# Fitting a nanobody to a molybdate transport regulatory protein

A mostly helical surface that mixes charged and hydrophobic side chains poses a double problem: a binder must cover the greasy parts while finding partners for the charges it brings out of water. The target here is the molybdate transport system regulatory protein of Bullifex porci, possibly just one domain of it, and the binder is a 113-residue nanobody.

Target sequence: MRLSVKLTIENEKAFFGPGTYTLLKYVEEKGSLLTAAESMGLSYSKARKMIKNYKEQTGHDAIISQAGGIGGGSARITEHAKIFMNKYDILLDRTQELIQKNFKELYEEV

Starting nanobody: EVQLVESGGGVVQPGGSLRLSCVASRIGFLLLYMAWYRQTPGNQRDWLATIRDNGYTNYADSVKGRFTVSRDNAKNTVYLQMNSLRPEDTALYYCRDVLFDYWGQGTLVTVSS

Predicted structure:
Amino acid sequence: MRLSVKLTIENEKAFFGPGTYTLLKYVEEKGSLLTAAESMGLSYSKARKMIKNYKEQTGHDAIISQAGGIGGGSARITEHAKIFMNKYDILLDRTQELIQKNFKELYEEV
Amino acid sequence: EVQLVESGGGVVQPGGSLRLSCVASRIGFLLLYMAWYRQTPGNQRDWLATIRDNGYTNYADSVKGRFTVSRDNAKNTVYLQMNSLRPEDTALYYCRDVLFDYWGQGTLVTVSS
């Protein structure tokens, strides 16, 4: 027996969860939206939709892009996205601690 | 499809040490938020340790001070160093990608005299 949990943040619809968080981490690491998408096994079209959805739901850009060739140019995450990701980090840590403790107490009590 | 692969399990005497490894099957897949679990027959999987991409770690009280989780970003590998092993540490050990809920097949650790 194991517990599986995913955390997704919604406004009118879901816009920030493991997928978007990971995509932005890859953009931060790789400097390119296309390369980030490829690292995750996502199409570039899907990655662009995720970034667009972030803006639609928050009113702020997730990335700053510079136009370019095949790789979609260069990309960096915005300060708004950095702050949002940092808060998501804290949310994940606190939730995992609470969930693991409660699951153990409720289902493995001797 | 991403698969996690644990390795480094085996048979060790009480008081001994082992180091487990976890890698992803996909090249370029980042191990951003990883955890180690273990399972004995008839029981649930117990959380042991968590490690983040920035190196931040957290441990279950049962293994704190004996187990150390670490990462090598150049090899894109997460490790579990297990010291001062006891017979009750005998279990199947799993790594998990916490964000996507991917699990490995597990690696067996047996601690016996």

Every structure and outcome below is computed, and none is measured in the lab. Numbering runs sequentially along each chain and follows no antibody scheme. All edits are in the binder, and each trial is compared with the parent, the best design so far.

## Trial 1

When Tyr33Val is modeled, the complex is destabilized. Tyr33, in CDR1, packs against target Leu92 and hydrogen-bonds to target Asp93. Valine is shorter and has no hydroxyl, and the variant finds no reliable pose. This particular parent may depend on tyrosine's reach.

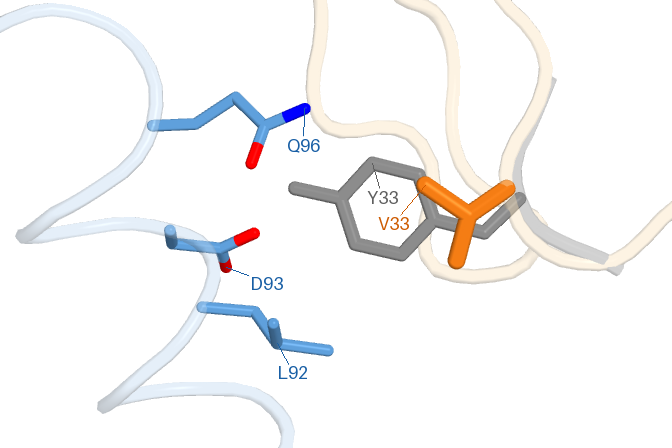
Tyr33Val beside target Leu92, Asp93 and Gln96, with the old side chain gray, the new one orange and target residues blue. Dashes in these pictures mark polar contacts in a single prediction; the text follows the consensus of the predictions, so the two can differ.

## Trial 2

The Tyr33Lys variant is predicted to bind less favorably than the parent. Lysine could in principle pair with target Asp93, but no dependable binding geometry emerges. A flexible, charged chain may be a poor neighbor for target Leu92.

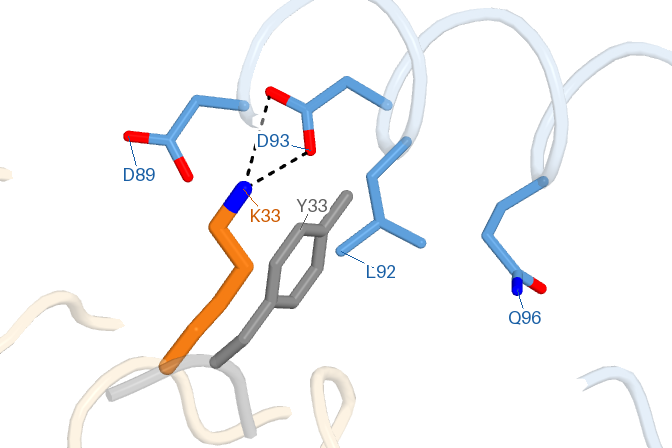
Tyr33Lys with target Asp89, Leu92, Asp93 and Gln96.

## Trial 3

In the model, Asp53Gly renders the binder less sticky toward the target. Asp53, in CDR2, forms a salt bridge with target Lys25. Glycine removes that side chain and allows a looser backbone, and either change could explain why the pose becomes uncertain.

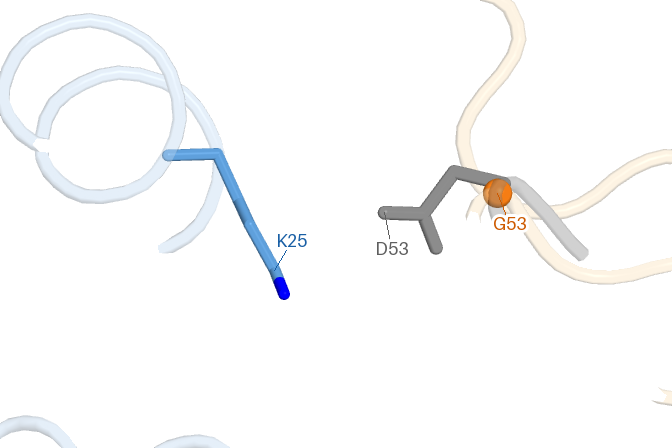
Asp53Gly with target Lys25.

## Trial 4

Bottom line on Arg96Met: poorer predicted binding. Binder Arg96, in CDR3, only grazes target Leu3, Ser4, Val5, Gln96 and Gln100, yet with methionine the binder cannot be placed confidently. Such light contacts do not explain the result.

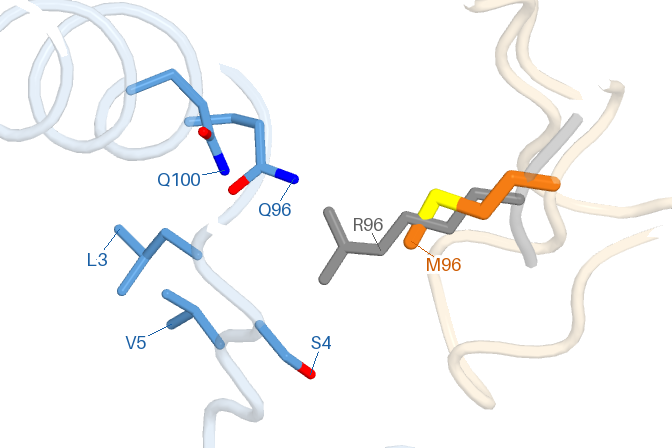
Arg96Met with target Leu3, Ser4, Val5, Gln96 and Gln100.

## Trial 5

Modeling Phe29Tyr + Leu30Met + Tyr56Arg gives a more stable complex. In CDR1, position 29 remains at the fringe of target Tyr26. Met30 does what leucine did, packing on target Tyr26 and Glu29 and hydrogen-bonding to that tyrosine through its backbone. In CDR2, Tyr56 only brushes target Asp93, whereas Arg56 forms a salt bridge with it. Binder Tyr37 and Trp47 lose their contacts with target Gln100.

The new charge pair is a plausible source of the gain, but no edit is tested alone. All three are carried forward.

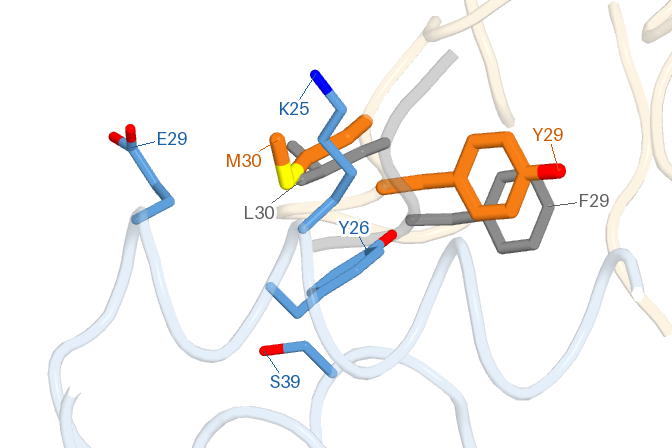
Leu30Met and Phe29Tyr with target Lys25, Tyr26, Glu29 and Ser39.

## Trial 6

Computed binding for Tyr29Met + Leu32Ile + Asp53His is less favorable than for the parent. Met29 stays peripheral, and Ile32, in CDR1, adds target Tyr21 to leucine's packing on target Thr22 and Lys25. His53 gives up the Lys25 salt bridge and merely skims target Glu29, while binder Arg52 loses a hydrogen bond to Tyr21. The missing salt bridge is a likely cost, though the edits cannot be separated.

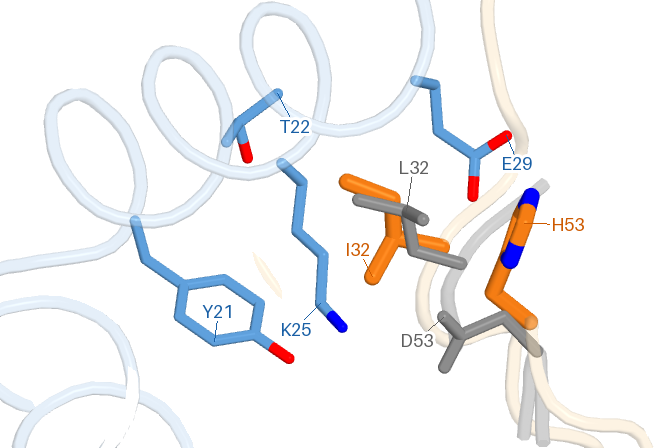
Leu32Ile and Asp53His with target Tyr21, Thr22, Lys25 and Glu29.

## Trial 7

Tyr29Phe + Leu32Pro + Asn58His leaves the modeled binder far less sticky. In the parent, Tyr29 makes only glancing contact, Leu32 packs on target Thr22 and Lys25, and Asn58 in CDR2 hydrogen-bonds to target Glu97. The variant has no trustworthy pose. Proline restricts the backbone and is a natural suspect, but this trial cannot single it out.

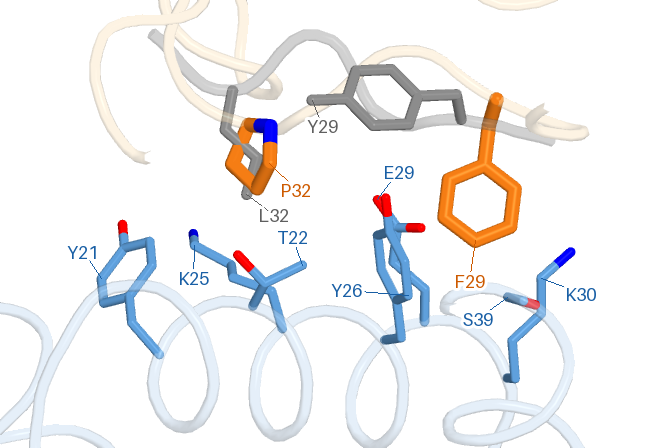
Leu32Pro and Tyr29Phe with target Tyr21, Thr22, Lys25, Tyr26, Glu29, Lys30 and Ser39.

## Trial 8

The verdict on Arg26Ser + Tyr29Phe + Asn58Ser: weaker predicted binding. Binder Arg26, in CDR1, hydrogen-bonds to the backbone of target Met40, and binder Asn58 to target Glu97. Neither serine keeps a steady contact, probably because it is too short. Phe29 grazes target Tyr26 just as tyrosine did, so the two lost bonds are the more evident cost.

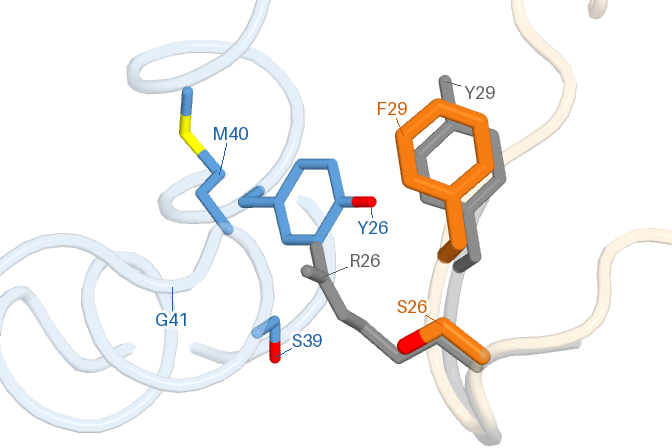
Arg26Ser and Tyr29Phe with target Tyr26, Ser39, Met40 and Gly41.

## Trial 9

When Tyr29Phe + Tyr33Val + Asp101Thr is modeled, the complex is strongly destabilized. In this parent, Tyr33 packs on target Leu92, Tyr29 is peripheral, and Asp101 in CDR3 sits at the edge of target Arg2 and Ser4. No reliable pose remains. The result echoes trial 1, although the other two edits may contribute.

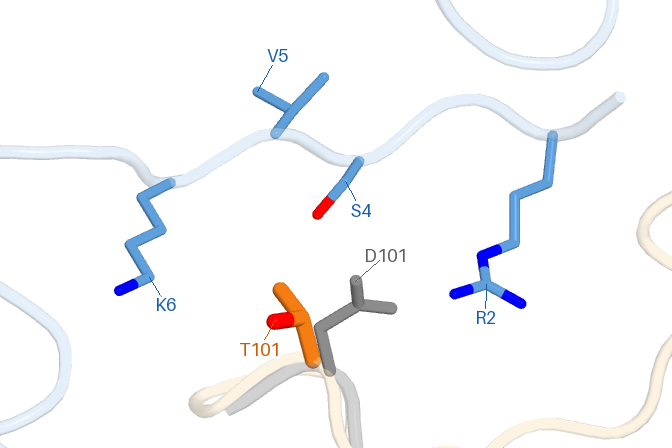
Asp101Thr with target Arg2, Ser4, Val5 and Lys6.

## Trial 10

The Leu32Pro variant is predicted to bind far less favorably than the parent. Even alone, this edit leaves the pose unresolved, so it could account for trial 7. Proline lacks both leucine's reach toward target Thr22 and Lys25 and its backbone NH, and it may distort CDR1.

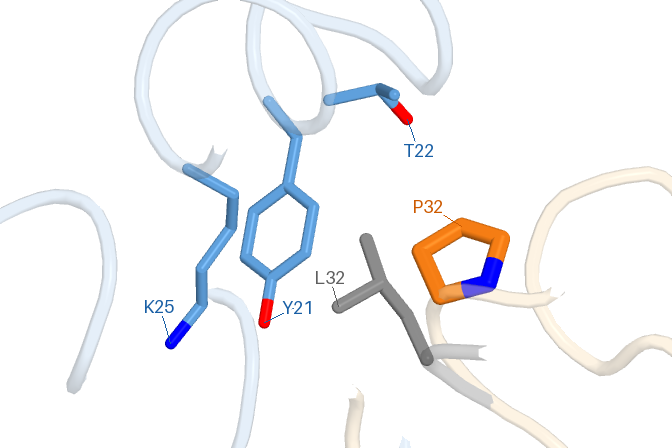
Leu32Pro with target Tyr21, Thr22 and Lys25.

## Trial 11

In the model, Arg52His makes the binder stickier toward the target. Arg52, in CDR2, forms salt bridges with target Asp89 and Asp93 and hydrogen-bonds to target Tyr21 and the Asp89 backbone. His52 simply packs against Asp89. In the framework, binder Tyr37 regains its hydrogen bond and packing with target Gln100, and binder Gln44 packs on target Phe103.

Giving up salt bridges can evidently pay. With binder Arg56 already serving Asp93, a compact ring may let the rest of the binder seat better. His52 is carried forward.

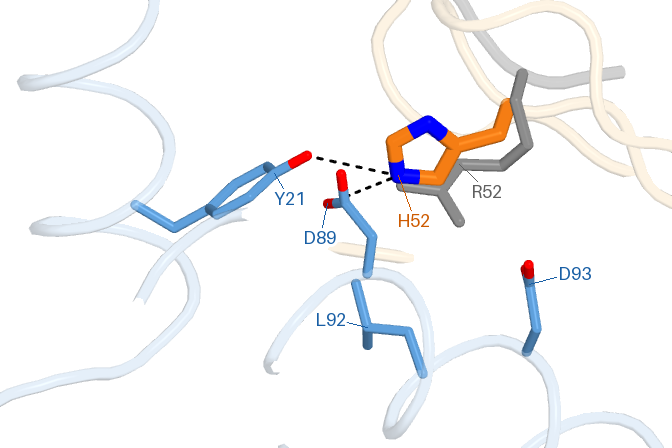
Arg52His with target Tyr21, Asp89, Leu92 and Asp93.

## Trial 12

Bottom line on Tyr33Val in this parent: improved predicted binding. Tyr33 here packs on target Leu92, Asp93 and Gln96 and hydrogen-bonds to Asp93 and the Leu92 backbone. Val33 instead makes hydrophobic contact with target Tyr21 and Leu92.

Contacts shift elsewhere too. Binder Asp46 gains a salt bridge with target Lys104, binder Trp47 packs on target Gln96, and binder Asp53 packs on target Lys25. Binder Tyr37 releases target Gln100, and binder Arg45 loses its backbone bond to target Met1.

The same edit lost in trial 1, so its effect depends on context. Perhaps the intervening changes, including those at nearby 52 and 56, let a smaller residue bring the surfaces together. Val33 is carried forward.

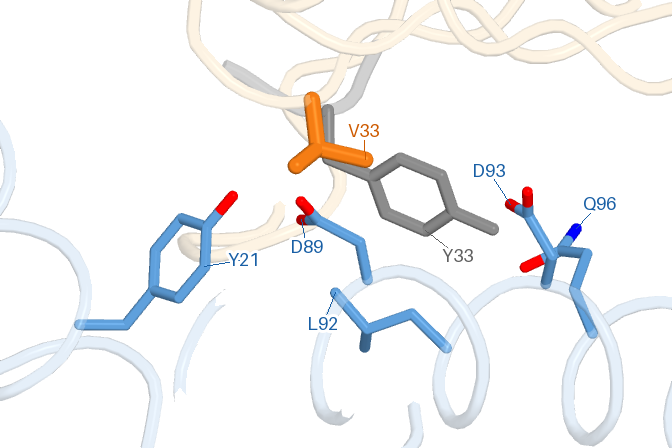
Tyr33Val with target Tyr21, Asp89, Leu92, Asp93 and Gln96.

## Trial 13

With Val33Ile + Asp53Gln + Asn54Ser, the modeled complex is greatly destabilized. Ile33 keeps target Tyr21 but loses target Leu92. Gln53 trades the salt bridge and packing with target Lys25 for a neutral hydrogen bond. Ser54, in CDR2, drops asparagine's hydrogen bond to target Asp89, and binder Trp47 leaves target Gln96. Each edited position gives something up, so the blame cannot be assigned to one.

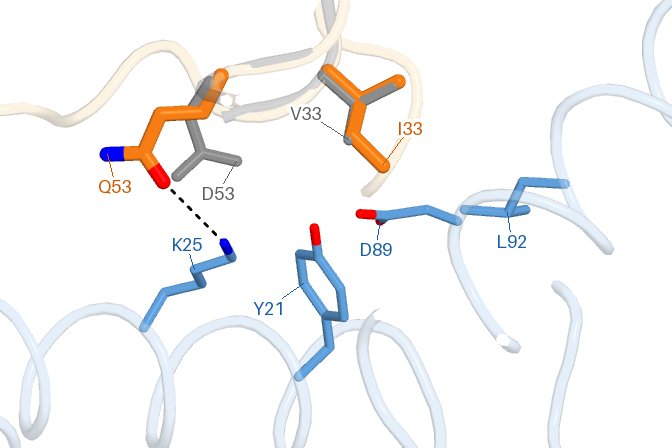
Val33Ile and Asp53Gln with target Tyr21, Lys25, Asp89 and Leu92.

## Trial 14

The Asp53Ile variant is computed to bind much less favorably than the parent. Isoleucine still packs on target Lys25 but cannot pair with its charge, which suggests that packing alone is insufficient. Farther away, binder Tyr37 loses a hydrogen bond to target Gln96. Binder Gln44 gains packing on target Glu108, but binder Asp46 also approaches that like charge.

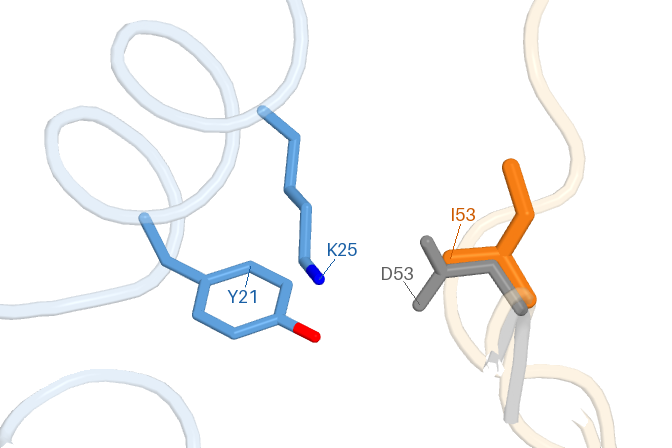
Asp53Ile with target Tyr21 and Lys25.

## Trial 15

Asn54Tyr renders the binder less sticky in the model. Tyrosine keeps the hydrogen bond to target Asp89 and adds packing there. However, binder Val33 loses target Tyr21, and binder Arg56 loses its packing on target Ile90. The bulky ring may gain its local contact by pushing its neighbors out of place.

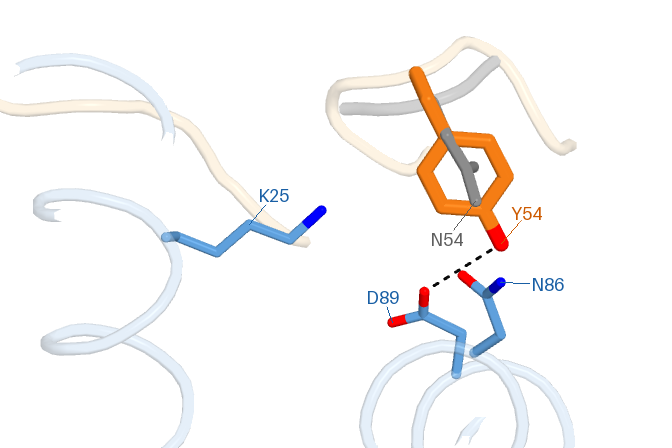
Asn54Tyr with target Lys25, Asn86 and Asp89.

## Trial 16

The verdict on Asp53Glu: poorer predicted binding. Glutamate preserves the salt bridge with target Lys25 but not the packing against it. Together with the isoleucine result, this suggests that the position needs both negative charge and aspartate's short, close fit.

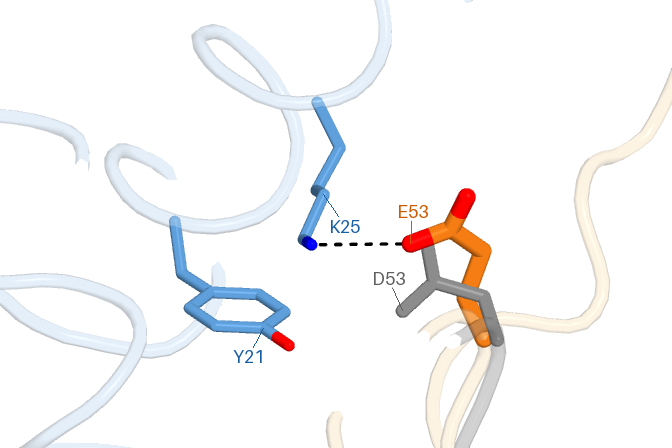
Asp53Glu with target Tyr21 and Lys25.

## Trial 17

When Thr50Ile + Leu99Val + Asp101Asn is modeled, the complex is sharply destabilized. Position 50, in CDR2, stays marginal beside target Asp93, and Val99 in CDR3 retains leucine's packing on target Pro18 and Tyr21. Asn101 exchanges a hydrogen bond to target Ser4 for packing there and a bond to the target Val5 backbone.

Binder Gly28 and Arg45 gain contacts with target Tyr26 and Arg2, respectively. But binder Asn54 loses its bond to target Asp89, binder Asp53 comes near that same acid, and binder Arg56 leaves target Ile90. This disturbance of CDR2 may explain the loss better than the local changes do, though its source is not isolated.

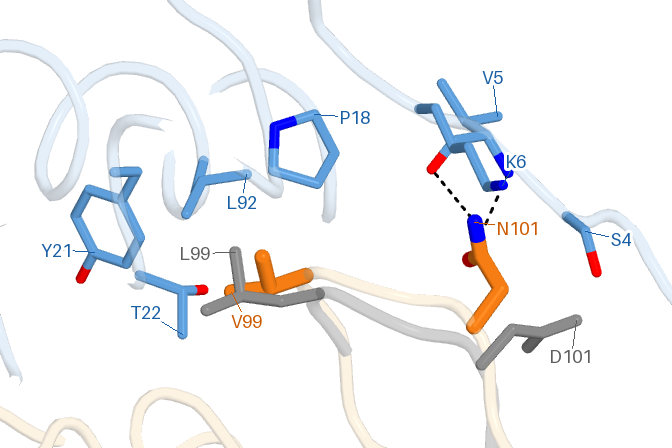
Leu99Val and Asp101Asn with target Ser4, Val5, Lys6, Pro18, Tyr21, Thr22 and Leu92.

## The best design

The overall best is the design from trial 12, carrying Phe29Tyr + Leu30Met + Tyr33Val + Arg52His + Tyr56Arg. It is predicted to bind far better than the start, with a confidently modeled interface.

Final nanobody: EVQLVESGGGVVQPGGSLRLSCVASRIGYMLLVMAWYRQTPGNQRDWLATIHDNGRTNYADSVKGRFTVSRDNAKNTVYLQMNSLRPEDTALYYCRDVLFDYWGQGTLVTVSS

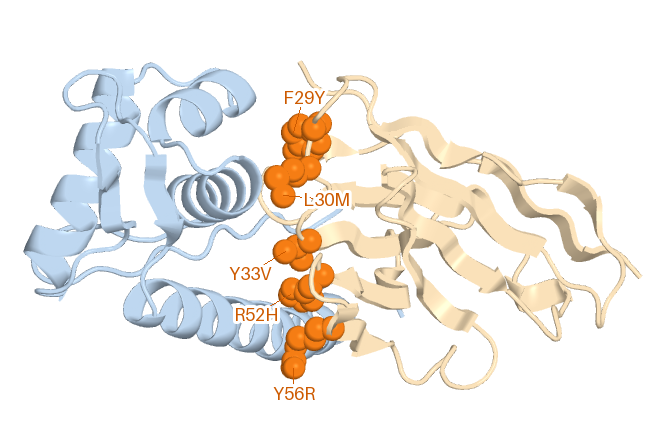
The whole final complex, with the target pale blue, the binder pale orange and side chains that differ from the start as orange spheres.

## What this target wants

The predictions favor nonpolar cover for target Pro18, Tyr21, Thr22, Tyr26 and Leu92, supplied by binder Met30, Leu32, Val33, Leu99 and Phe100. The small valine at 33 is favored only in the later background, with His52 and Arg56 present.

The charged sites favor partners of the appropriate size. Target Lys25 is best matched by aspartate at binder position 53. Target Asp89 and Asp93 are served by compact His52, which hydrogen-bonds to both in the final model, by Asn54 bonding to Asp89, and by Arg56 forming a salt bridge with Asp93. Binder Asp101 bonds to target Ser4. The framework also contributes, with binder Tyr37 and Trp47 at target Gln96 and binder Asp46 paired with target Lys104, though these positions are never edited.

The predictions argue against proline at 32, a bulky ring at 54, and neutral or longer replacements for Asp53. In the starting design, they also disfavor lysine at 33 and methionine at 96. Above all, they favor judging a side chain by how the whole interface fits around it, since extra local contacts can accompany weaker modeled binding.